Nanobody swaps against a cupin domain-containing protein

Target, a cupin domain-containing protein from Pseudomonadota (possibly a single domain of it): MRVLIQAVVLMALSTYAYAADTKIERMSHKVMESFSSDKLNWQDEPILPKGAKSVLLIGDPSKPGVFIVRLKFPANYQIPAHTHPYTEVITVLKGKLGNGMGQKLDASKGEILGAGDSFVLPDQHSHYVWTTDEETIV

Starting nanobody, numbered sequentially along the chain: QVQLVESGGGLVQSGDSLRLSCTASGRDFSDFAMGWYRQAPGKRRELVADIGRYLWINYADSVKGRFTISRDNTKDTVYLQMNSLKPEDTAVYYCNAKDQQTGEDYWGKGTQVTVSS

A model of the two together, with the target as the first chain:
Amino acid sequence: MRVLIQAVVLMALSTYAYAADTKIERMSHKVMESFSSDKLNWQDEPILPKGAKSVLLIGDPSKPGVFIVRLKFPANYQIPAHTHPYTEVITVLKGKLGNGMGQKLDASKGEILGAGDSFVLPDQHSHYVWTTDEETIV
Amino acid sequence: QVQLVESGGGLVQSGDSLRLSCTASGRDFSDFAMGWYRQAPGKRRELVADIGRYLWINYADSVKGRFTISRDNTKDTVYLQMNSLKPEDTAVYYCNAKDQQTGEDYWGKGTQVTVSS
């Protein structure tokens, strides 16, 4: 499967940004919100290999617009090549995350990023991810 | 309980296209990862494609570039667009719904796809 976009409190998404004549619409929010990492309601992800946890922070993936998911992966974990129909921004919060582009996972290729670093992954392009020797949160 | 009803199977020629549909009822469709599996005579059921609640998509190697999975949560429906069909794609195709909290699988009764050369 794939690593999802890191916590972004505010992002504007507009159908005009995806059509040639676009006006960016900004997501509004009502009040400040915060998410304590030790109070997240982690859930299993059955579409991913066993061990991954996720929590949806904002948005609704079934609709156009921004959504933000936090993911937790065990050490020595791999997600085989997969796609998604949107641009994905991943920021590593803890641990290390490898990412490679292509149809077949090869952990000797790609890049490994650590806490504070980000990937931007294009839509419809196949990629794979892995973790190394520690639990990783993105 | 979740009920899954497949449609769209049939007999076609090599190179043709078919579109399978599977409509779910009984529970909130957004609670499920949806998938298509297939089983040819004498073979094990194998994953063809699946799509999660975050629209993460996996394909079997044998169908990449030819098949496209999608879901429409407003119609409680998952689709499999099958292009450039080959005789090797002949199988019963099953809709699957996997509960994203429990991991429990629910299955449709299947729809036959037969591709003649």
């Amino acid at each position: 499967m794939r690593v999802l976009i890191q916590a972004v409190v505010l992002m504007a998404l507009s159908t005009y940004a995806y059509a040639a004549d676009t006006k960016i619409e900004r997501m509004s929010h009502k009040v400040m919100e915060s998410f304590s990492s030790d109070k997240l309601n982690w859930q299993d992800e059955p579409i991913l290999p066993k061990g991954a946890k996720s929590v949806l922070l904002i948005g609704d993936p079934s609709k156009p617009g921004v959504f933000i998911v936090r993911l937790k992966f065990p050490a020595n974990y791999q997600i085989p090549a997969h796609t998604h129909p949107y641009t994905e921004v991943i920021t590593v919060l803890k641990g290390k995350l490898g990412n490679g582009m292509g149809q077949k996972l090869d952990a000797s290729k790609g890049e490994i990023l650590g806490a504070g670093d980000s990937f931007v992954l294009p839509d419809q392009h196949s990629h794979y991810v892995w973790t190394t020797d520690e639990e990783t949160i993105v | 309980q979740v009920q899954l009803v497949e449609s769209g199977g049939g007999l076609v020629q090599s190179g043709d296209s078919l579109r399978l549909s599977c409509t779910a009822s009984g529970r909130d469709f957004s609670d499920f990862a949806m998938g298509w599996y297939r089983q040819a005579p004498g073979k094990r059921r194998e994953l063809v494609a699946d799509i999660g609640r975050y629209l993460w998509i996996n394909y079997a190697d044998s169908v990449k570039g030819r098949f496209t999975i999608s879901r429409d949560n407003t119609k409680d429906t998952v689709y499999l667009q099958m292009n450039s069909l080959k005789p090797e794609d002949t199988a019963v195709y099953y809709c699957n719904a996997k509960d994203q909290q429990t991991g429990e699988d629910y299955w449709g009764k299947g729809t036959q796809v037969t591709v003649s050369s």

All structures and changes in binding described here are computed predictions, not experimental observations.

1. The first candidate combines Y54L, K98R, Q100Y and Q101N. Predicted affinity falls relative to the starting design, which remains the reference. There, binder Y54 in CDR2 rests against target E45, L56, P61, F67 and V69, with a backbone hydrogen bond to Y86. In CDR3, K98 and Q100 lie on target P46, and Q101 grazes target Q43. The candidate cannot be placed reliably, so its contacts are unknown. Leucine may underfill the largely hydrophobic site around position 54, but no swap is isolated.

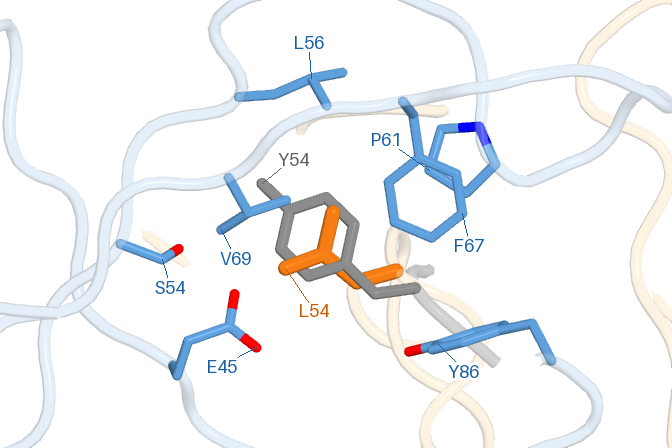
Y54L near target E45, L56, P61, F67, V69 and Y86, with the old side chain in gray, the new one in orange and target residues in blue. Here and below, any dashes link polar atoms that lie close in one sampled model; the text follows the consensus of the predictions, so the two can differ.

2. With S30L, I57Q, Q100Y and Q101Y, the modelled interface improves. In CDR1, S30 has no stable partner, whereas L30 reaches target I24, R26, P61 and S62. Binder Q57 keeps the backbone-to-backbone hydrogen bond with target T83. Binder Y100 still covers target P46 and adds packing and a hydrogen bond with E45. Binder Y101 lies against target T22, K23 and Q43 and hydrogen bonds to the I24 backbone. Elsewhere, binder D28 and D31 gain salt bridges to target R26 and K23, respectively, although binder R27 also approaches the like-charged K23. Target E45 loses its salt bridge with binder R53 and its packing with binder Y54. Broader coverage by CDR1 and CDR3 plausibly outweighs these costs, though the credit belongs to the set. All four swaps carry forward in the new reference.

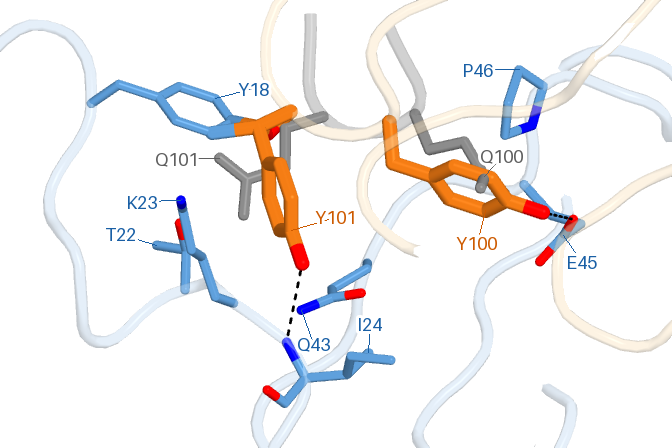
Q100Y and Q101Y with target T22, K23, I24, Q43, E45 and P46.

3. D31A is tried alone, and predicted affinity falls sharply. Alanine cannot make the salt bridge that binder D31 forms with target K23. No dependable pose emerges, but the drop suggests that this charge pair helps hold CDR1 in place. The reference keeps D31.

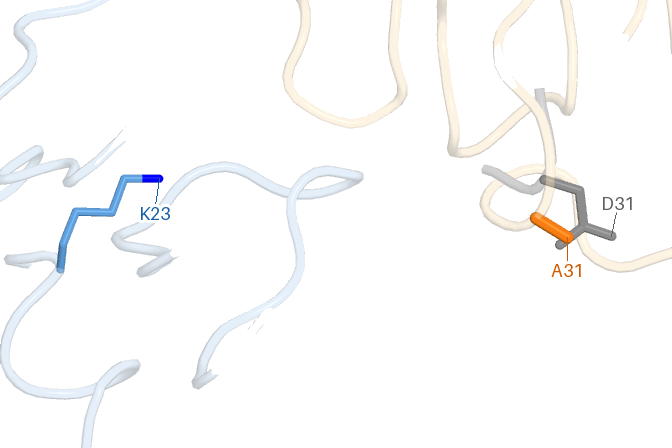
D31A beside target K23.

4. The swap R53V makes the modelled interface deteriorate badly. In the reference, binder R53 leans on target I24; where valine would sit is uncertain. A hydrophobic side chain might seem a good match for isoleucine, but short, branched valine may lack arginine's reach or alter the shape of CDR2.

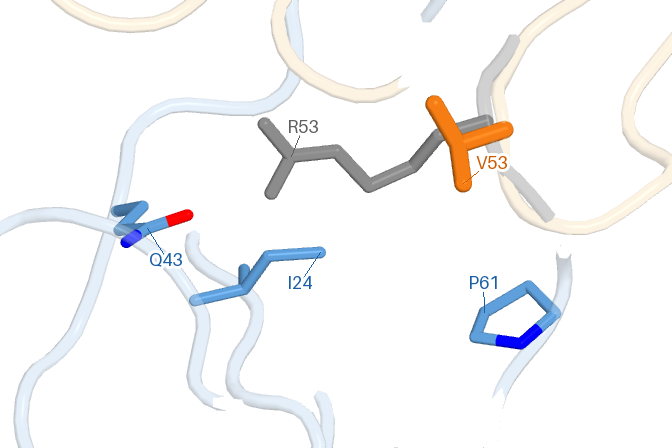
R53V overlaid on the reference pose, with target I24, Q43 and P61.

5. This candidate carries D50V, G52I, N58M and K98R. Predicted affinity falls steeply. In the reference, binder D50 contacts target I47, binder G52 just brushes it, and binder N58 hydrogen bonds to its backbone, while binder K98 sits on target P46. The new contacts are unresolved. Isoleucine may crowd the space that glycine leaves free, and methionine gives up the hydrogen-bonding amide, but these effects cannot be separated.

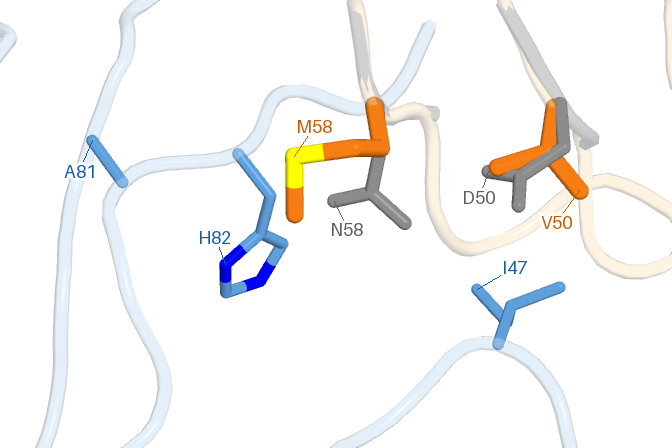
N58M and D50V superimposed on the reference pose, near target I47, A81 and H82.

6. R53D brings a large fall in predicted affinity. The reference's contact with target I24 cannot be traced in the candidate, whose placement is unreliable. Aspartate reverses the charge, yet neutral valine also fares badly here, so charge reversal cannot be the whole explanation. Both lack arginine's length and positive charge, and either property could matter.

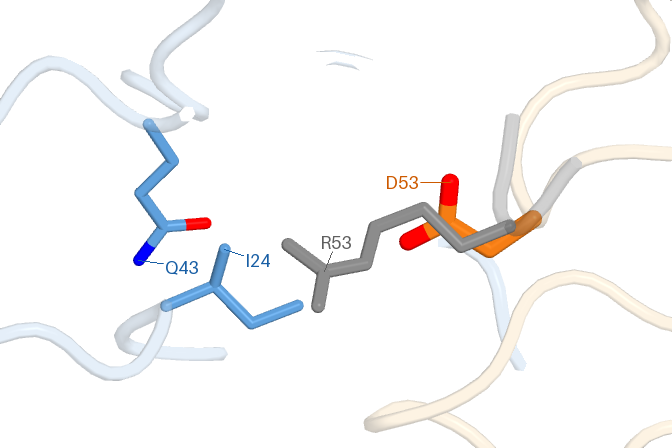
R53D laid onto the reference pose, with target I24 and Q43.

7. A33I, Y54F, L55V and W56N enter together, and the modelled interface deteriorates severely. In the reference, binder W56 nestles among target E45, I47, L48, L71 and H84 and hydrogen bonds to Y86 and E88. Binder Y54 occupies its hydrophobic site, L55 covers target P85 and Y86, and binder A33 skims target P46 and I47. Shrinking the tryptophan is a plausible cause, although the combined swaps and the lack of a trustworthy pose leave that open.

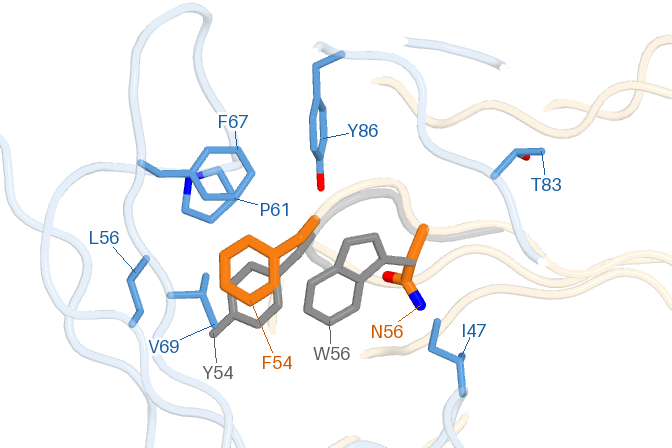
W56N and Y54F overlaid on the reference pose, among target I47, L56, P61, F67, V69 and Y86.

8. For W56Y alone, predicted affinity falls far below the reference. Tyrosine is still aromatic and can donate a hydrogen bond, but the candidate has no well-defined binding position. The larger indole of tryptophan probably has the shape needed to reach target I47, L48 and L71 while also engaging Y86 and E88.

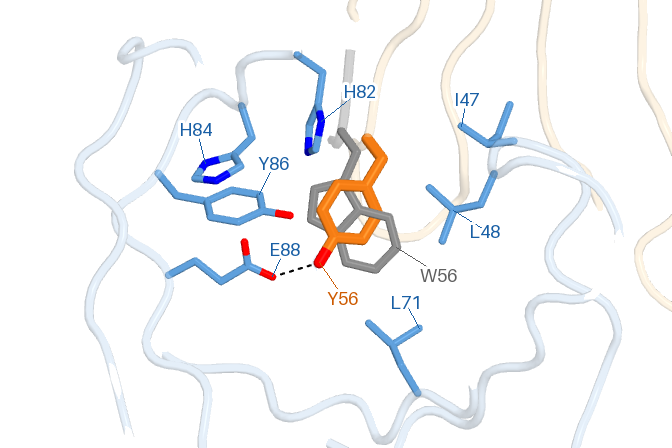
W56Y among target I47, L48, L71, H82, H84, Y86 and E88.

9. The modelled interface deteriorates markedly with L55N. Binder L55 lies against the rings of target P85 and Y86, a surface suited to a nonpolar partner. Asparagine is similar in size but polar. Its contacts cannot be assigned, though the cost of removing water from an amide at this surface could explain the loss.

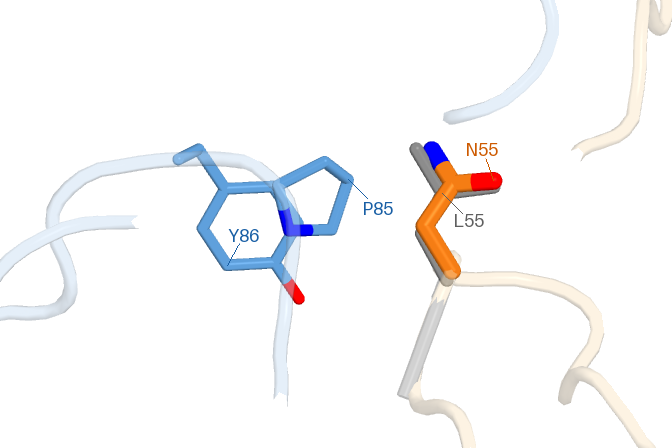
L55N placed on the reference pose, beside target P85 and Y86.

10. The candidate with D50S, R53L, Y100F and Y101S shows a steep fall in predicted affinity. Phenylalanine lacks the hydroxyl that binder Y100 can offer target E45, and serine removes the ring lying on target T22, K23 and Q43. The CDR2 swaps change the partners of target I47 and I24. With no credible pose, the loss cannot be apportioned, although it agrees with the other replacements of binder R53.

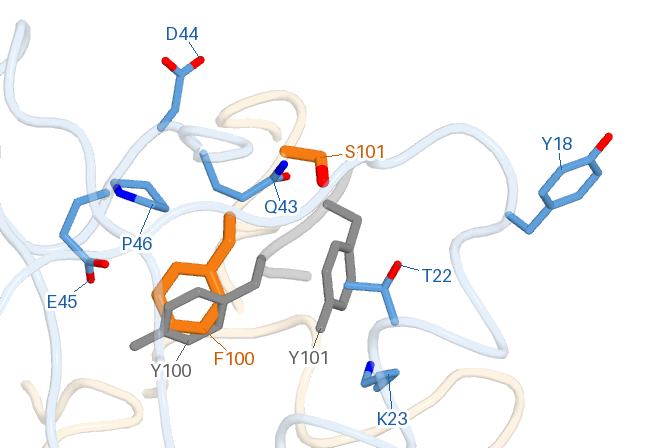
Y100F and Y101S with target T22, K23, Q43, E45 and P46.

11. A33E, Y54M, W56I and T102W are combined, and the modelled interface deteriorates greatly. The binder loses the aromatic rings facing target F67 and V69 on one side and L48 and L71 on the other. It also gains a charge near target P46 and I47, and bulk at position 102, which has no consistent contact in the reference. The resulting geometry is uncertain, but losing W56 may be enough, given W56Y.

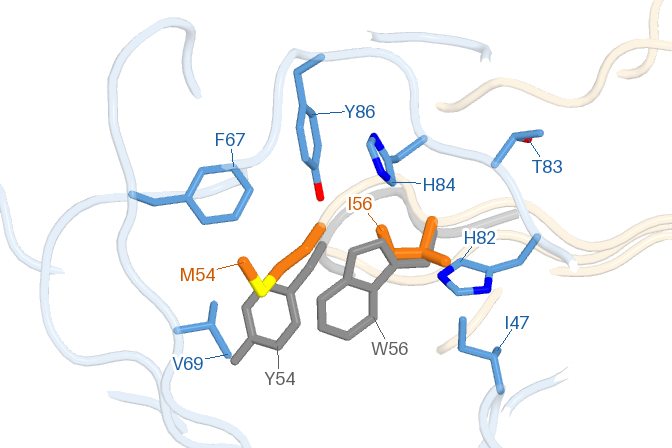
Y54M and W56I superimposed on the reference pose, with target I47, F67, V69, H84 and Y86.

12. Predicted affinity falls with Y101F. Binder Y101 lies along target T22, K23 and Q43 and hydrogen bonds to the backbone of I24. The swap deletes only the hydroxyl, so although the new contacts are in doubt, that group probably anchors the ring to the target backbone. The reference keeps tyrosine.

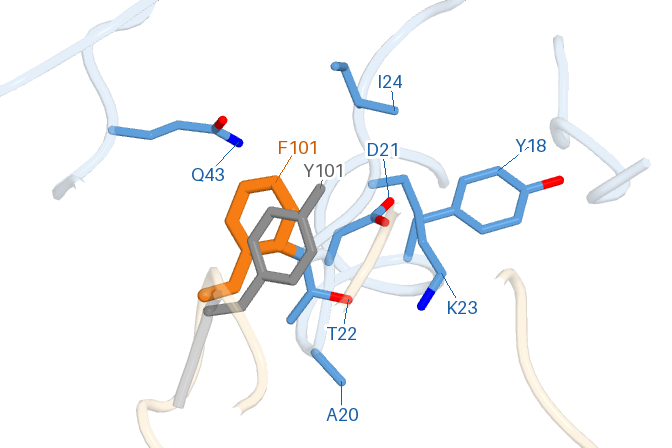
Y101F near target T22, K23, I24 and Q43.

13. Under D50F, the modelled interface deteriorates. Binder D50 touches target I47, which in principle could welcome a hydrophobic neighbor. The candidate yields no firm pose, so contacts do not explain the result; a broad, rigid ring may simply not fit.

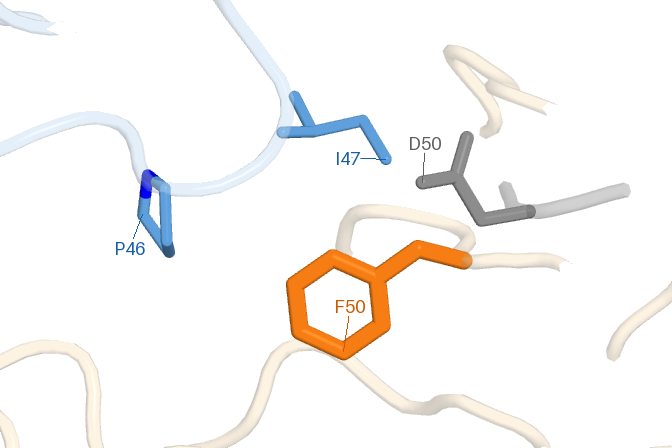
D50F beside target P46 and I47.

14. D31E, L55I, Q57T and Y100L make up this candidate, and predicted affinity falls heavily. In the reference these positions supply the salt bridge to target K23, packing on target P85 and Y86, the backbone bond to target T83, and contacts with target E45 and P46. Which of these survive is unclear. Glutamate and isoleucine preserve chemistry but change reach or branching, while leucine drops both ring and hydroxyl. Any of the swaps could contribute.

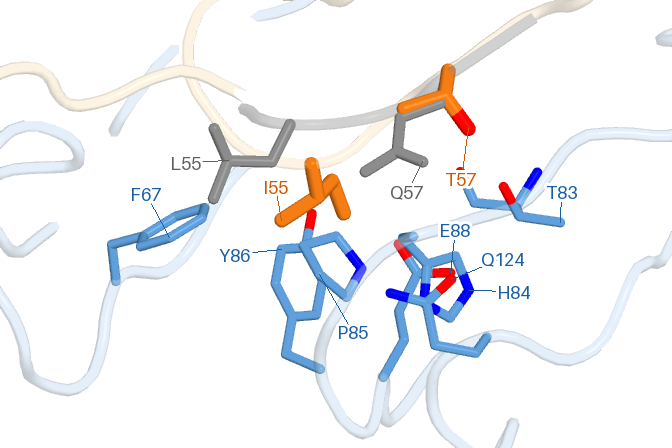
L55I and Q57T overlaid on the reference pose, near target T83, H84, P85 and Y86.

15. With L30Y, Y54L, Q57M and Y100E, the modelled interface deteriorates sharply. Only the reference contacts can be read with confidence. They suggest that tyrosine could crowd the site of binder L30 among target I24, R26, P61 and S62, and that binder E100 could repel target E45. Methionine could in principle keep the backbone bond to target T83. Y54L again accompanies a loss without being isolated.

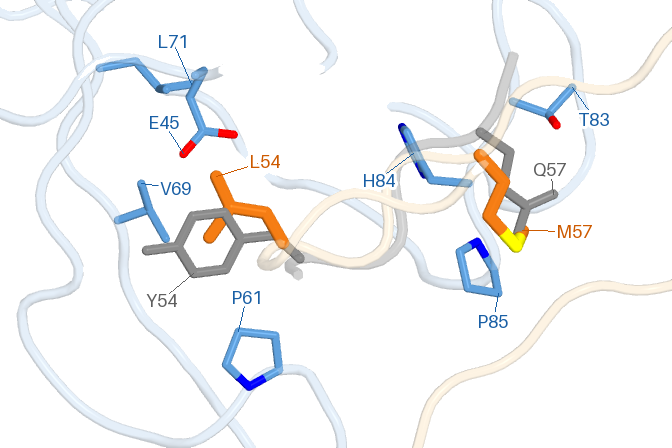
Y54L and Q57M with target E45, P61, V69, T83 and H84.

16. D50R leaves predicted affinity essentially unchanged. Binder R50 keeps the contact with target I47 and adds a hydrogen bond to the backbone of P46, with no clear net benefit. The sign of the charge seems unimportant here, and flexible arginine may adapt to a space that phenylalanine cannot. The reference retains D50.

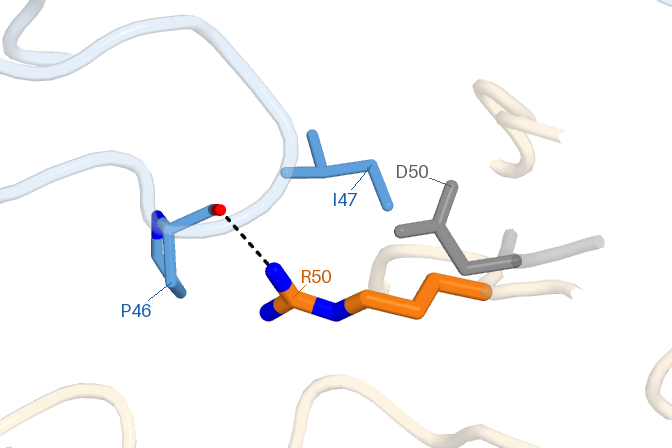
D50R beside target P46 and I47.

17. With N58F, predicted affinity rises strongly. Binder N58 hydrogen bonds to the backbone of target I47; F58 trades that bond for packing against target I47, L48, I79, P80 and H82. Burying this mostly nonpolar patch under a ring is likely worth more than the polar contact it replaces. Elsewhere, binder K64 gains a hydrogen bond to the backbone of target Q103, and binder R27 no longer sits close to target K23. This candidate becomes the reference.

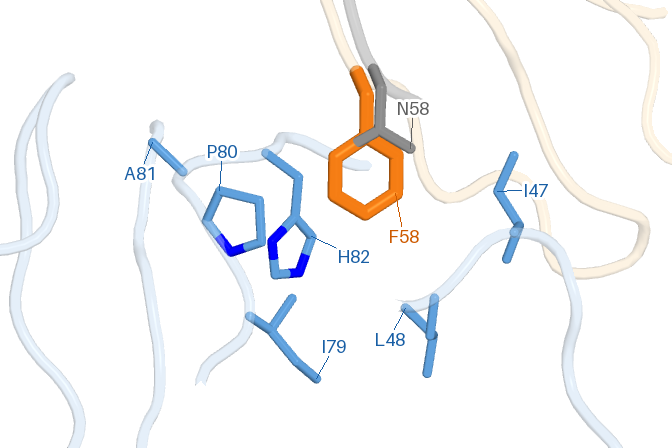
N58F among target I47, L48, I79, P80, A81 and H82.

18. Y54N causes the modelled interface to deteriorate drastically. Binder Y54 lies against target L56, P61, F67 and V69, and the asparagine candidate cannot be positioned with any certainty. The backbone hydrogen bond to target Y86 does not in itself require tyrosine, so the likelier cause is a small polar side chain facing a hydrophobic site. The reference stands.

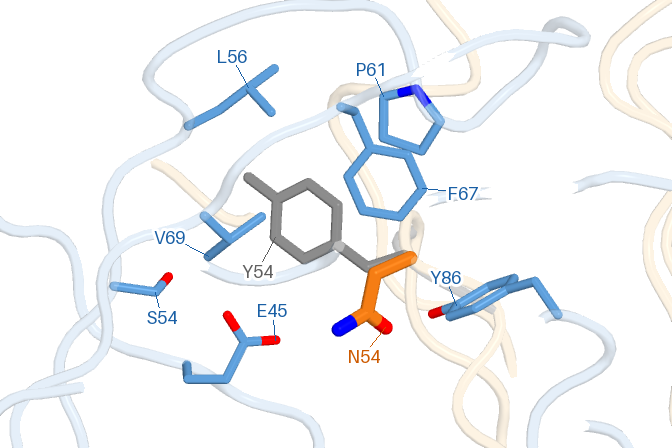
Y54N with target L56, P61, F67, V69 and Y86.

The best design overall is candidate 17, which carries S30L, I57Q, N58F, Q100Y and Q101Y. Its predicted affinity is far above that of the starting nanobody, and its interface is modelled with moderate confidence.

Final sequence: QVQLVESGGGLVQSGDSLRLSCTASGRDFLDFAMGWYRQAPGKRRELVADIGRYLWQFYADSVKGRFTISRDNTKDTVYLQMNSLKPEDTAVYYCNAKDYYTGEDYWGKGTQVTVSS

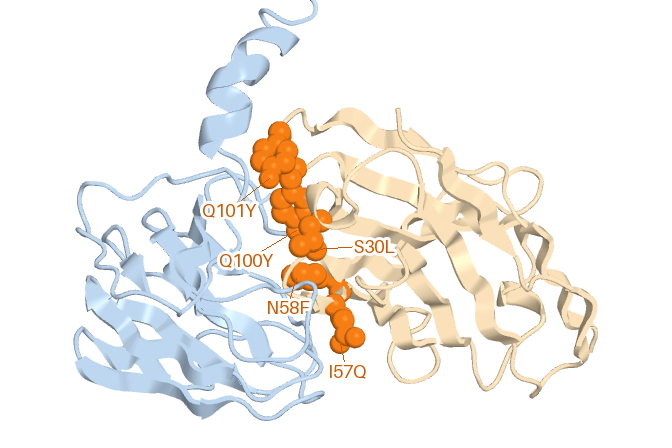
The whole final complex, with the target in pale blue, the binder in pale orange and side chains that differ from the start as orange spheres.

Against this target, the predictions favor a CDR2 rich in large hydrophobic side chains. Binder Y54 covers the patch around target F67 and V69, binder L55 meets target P85 and Y86, and binder W56 combines nonpolar packing with hydrogen bonds to target Y86 and E88. Binder F58, the only swap shown to help on its own, extends the coverage to target I79 and P80. Arginine is preferred at binder position 53, while position 57 pairs with the backbone of target T83 as either isoleucine or glutamine.

Around this core, the predictions favor an aspartate at binder position 31 opposite target K23, and a tyrosine, hydroxyl included, at 101. Binder L30 and Y100 add contacts, though their benefit is seen only in combination. Position 50 accepts aspartate or arginine but disfavors phenylalanine. The changes to avoid are small polar side chains at 54 or 55, shorter ones at 53, removal of the acid at 31, and even the conservative-looking aromatic swaps W56Y and Y101F.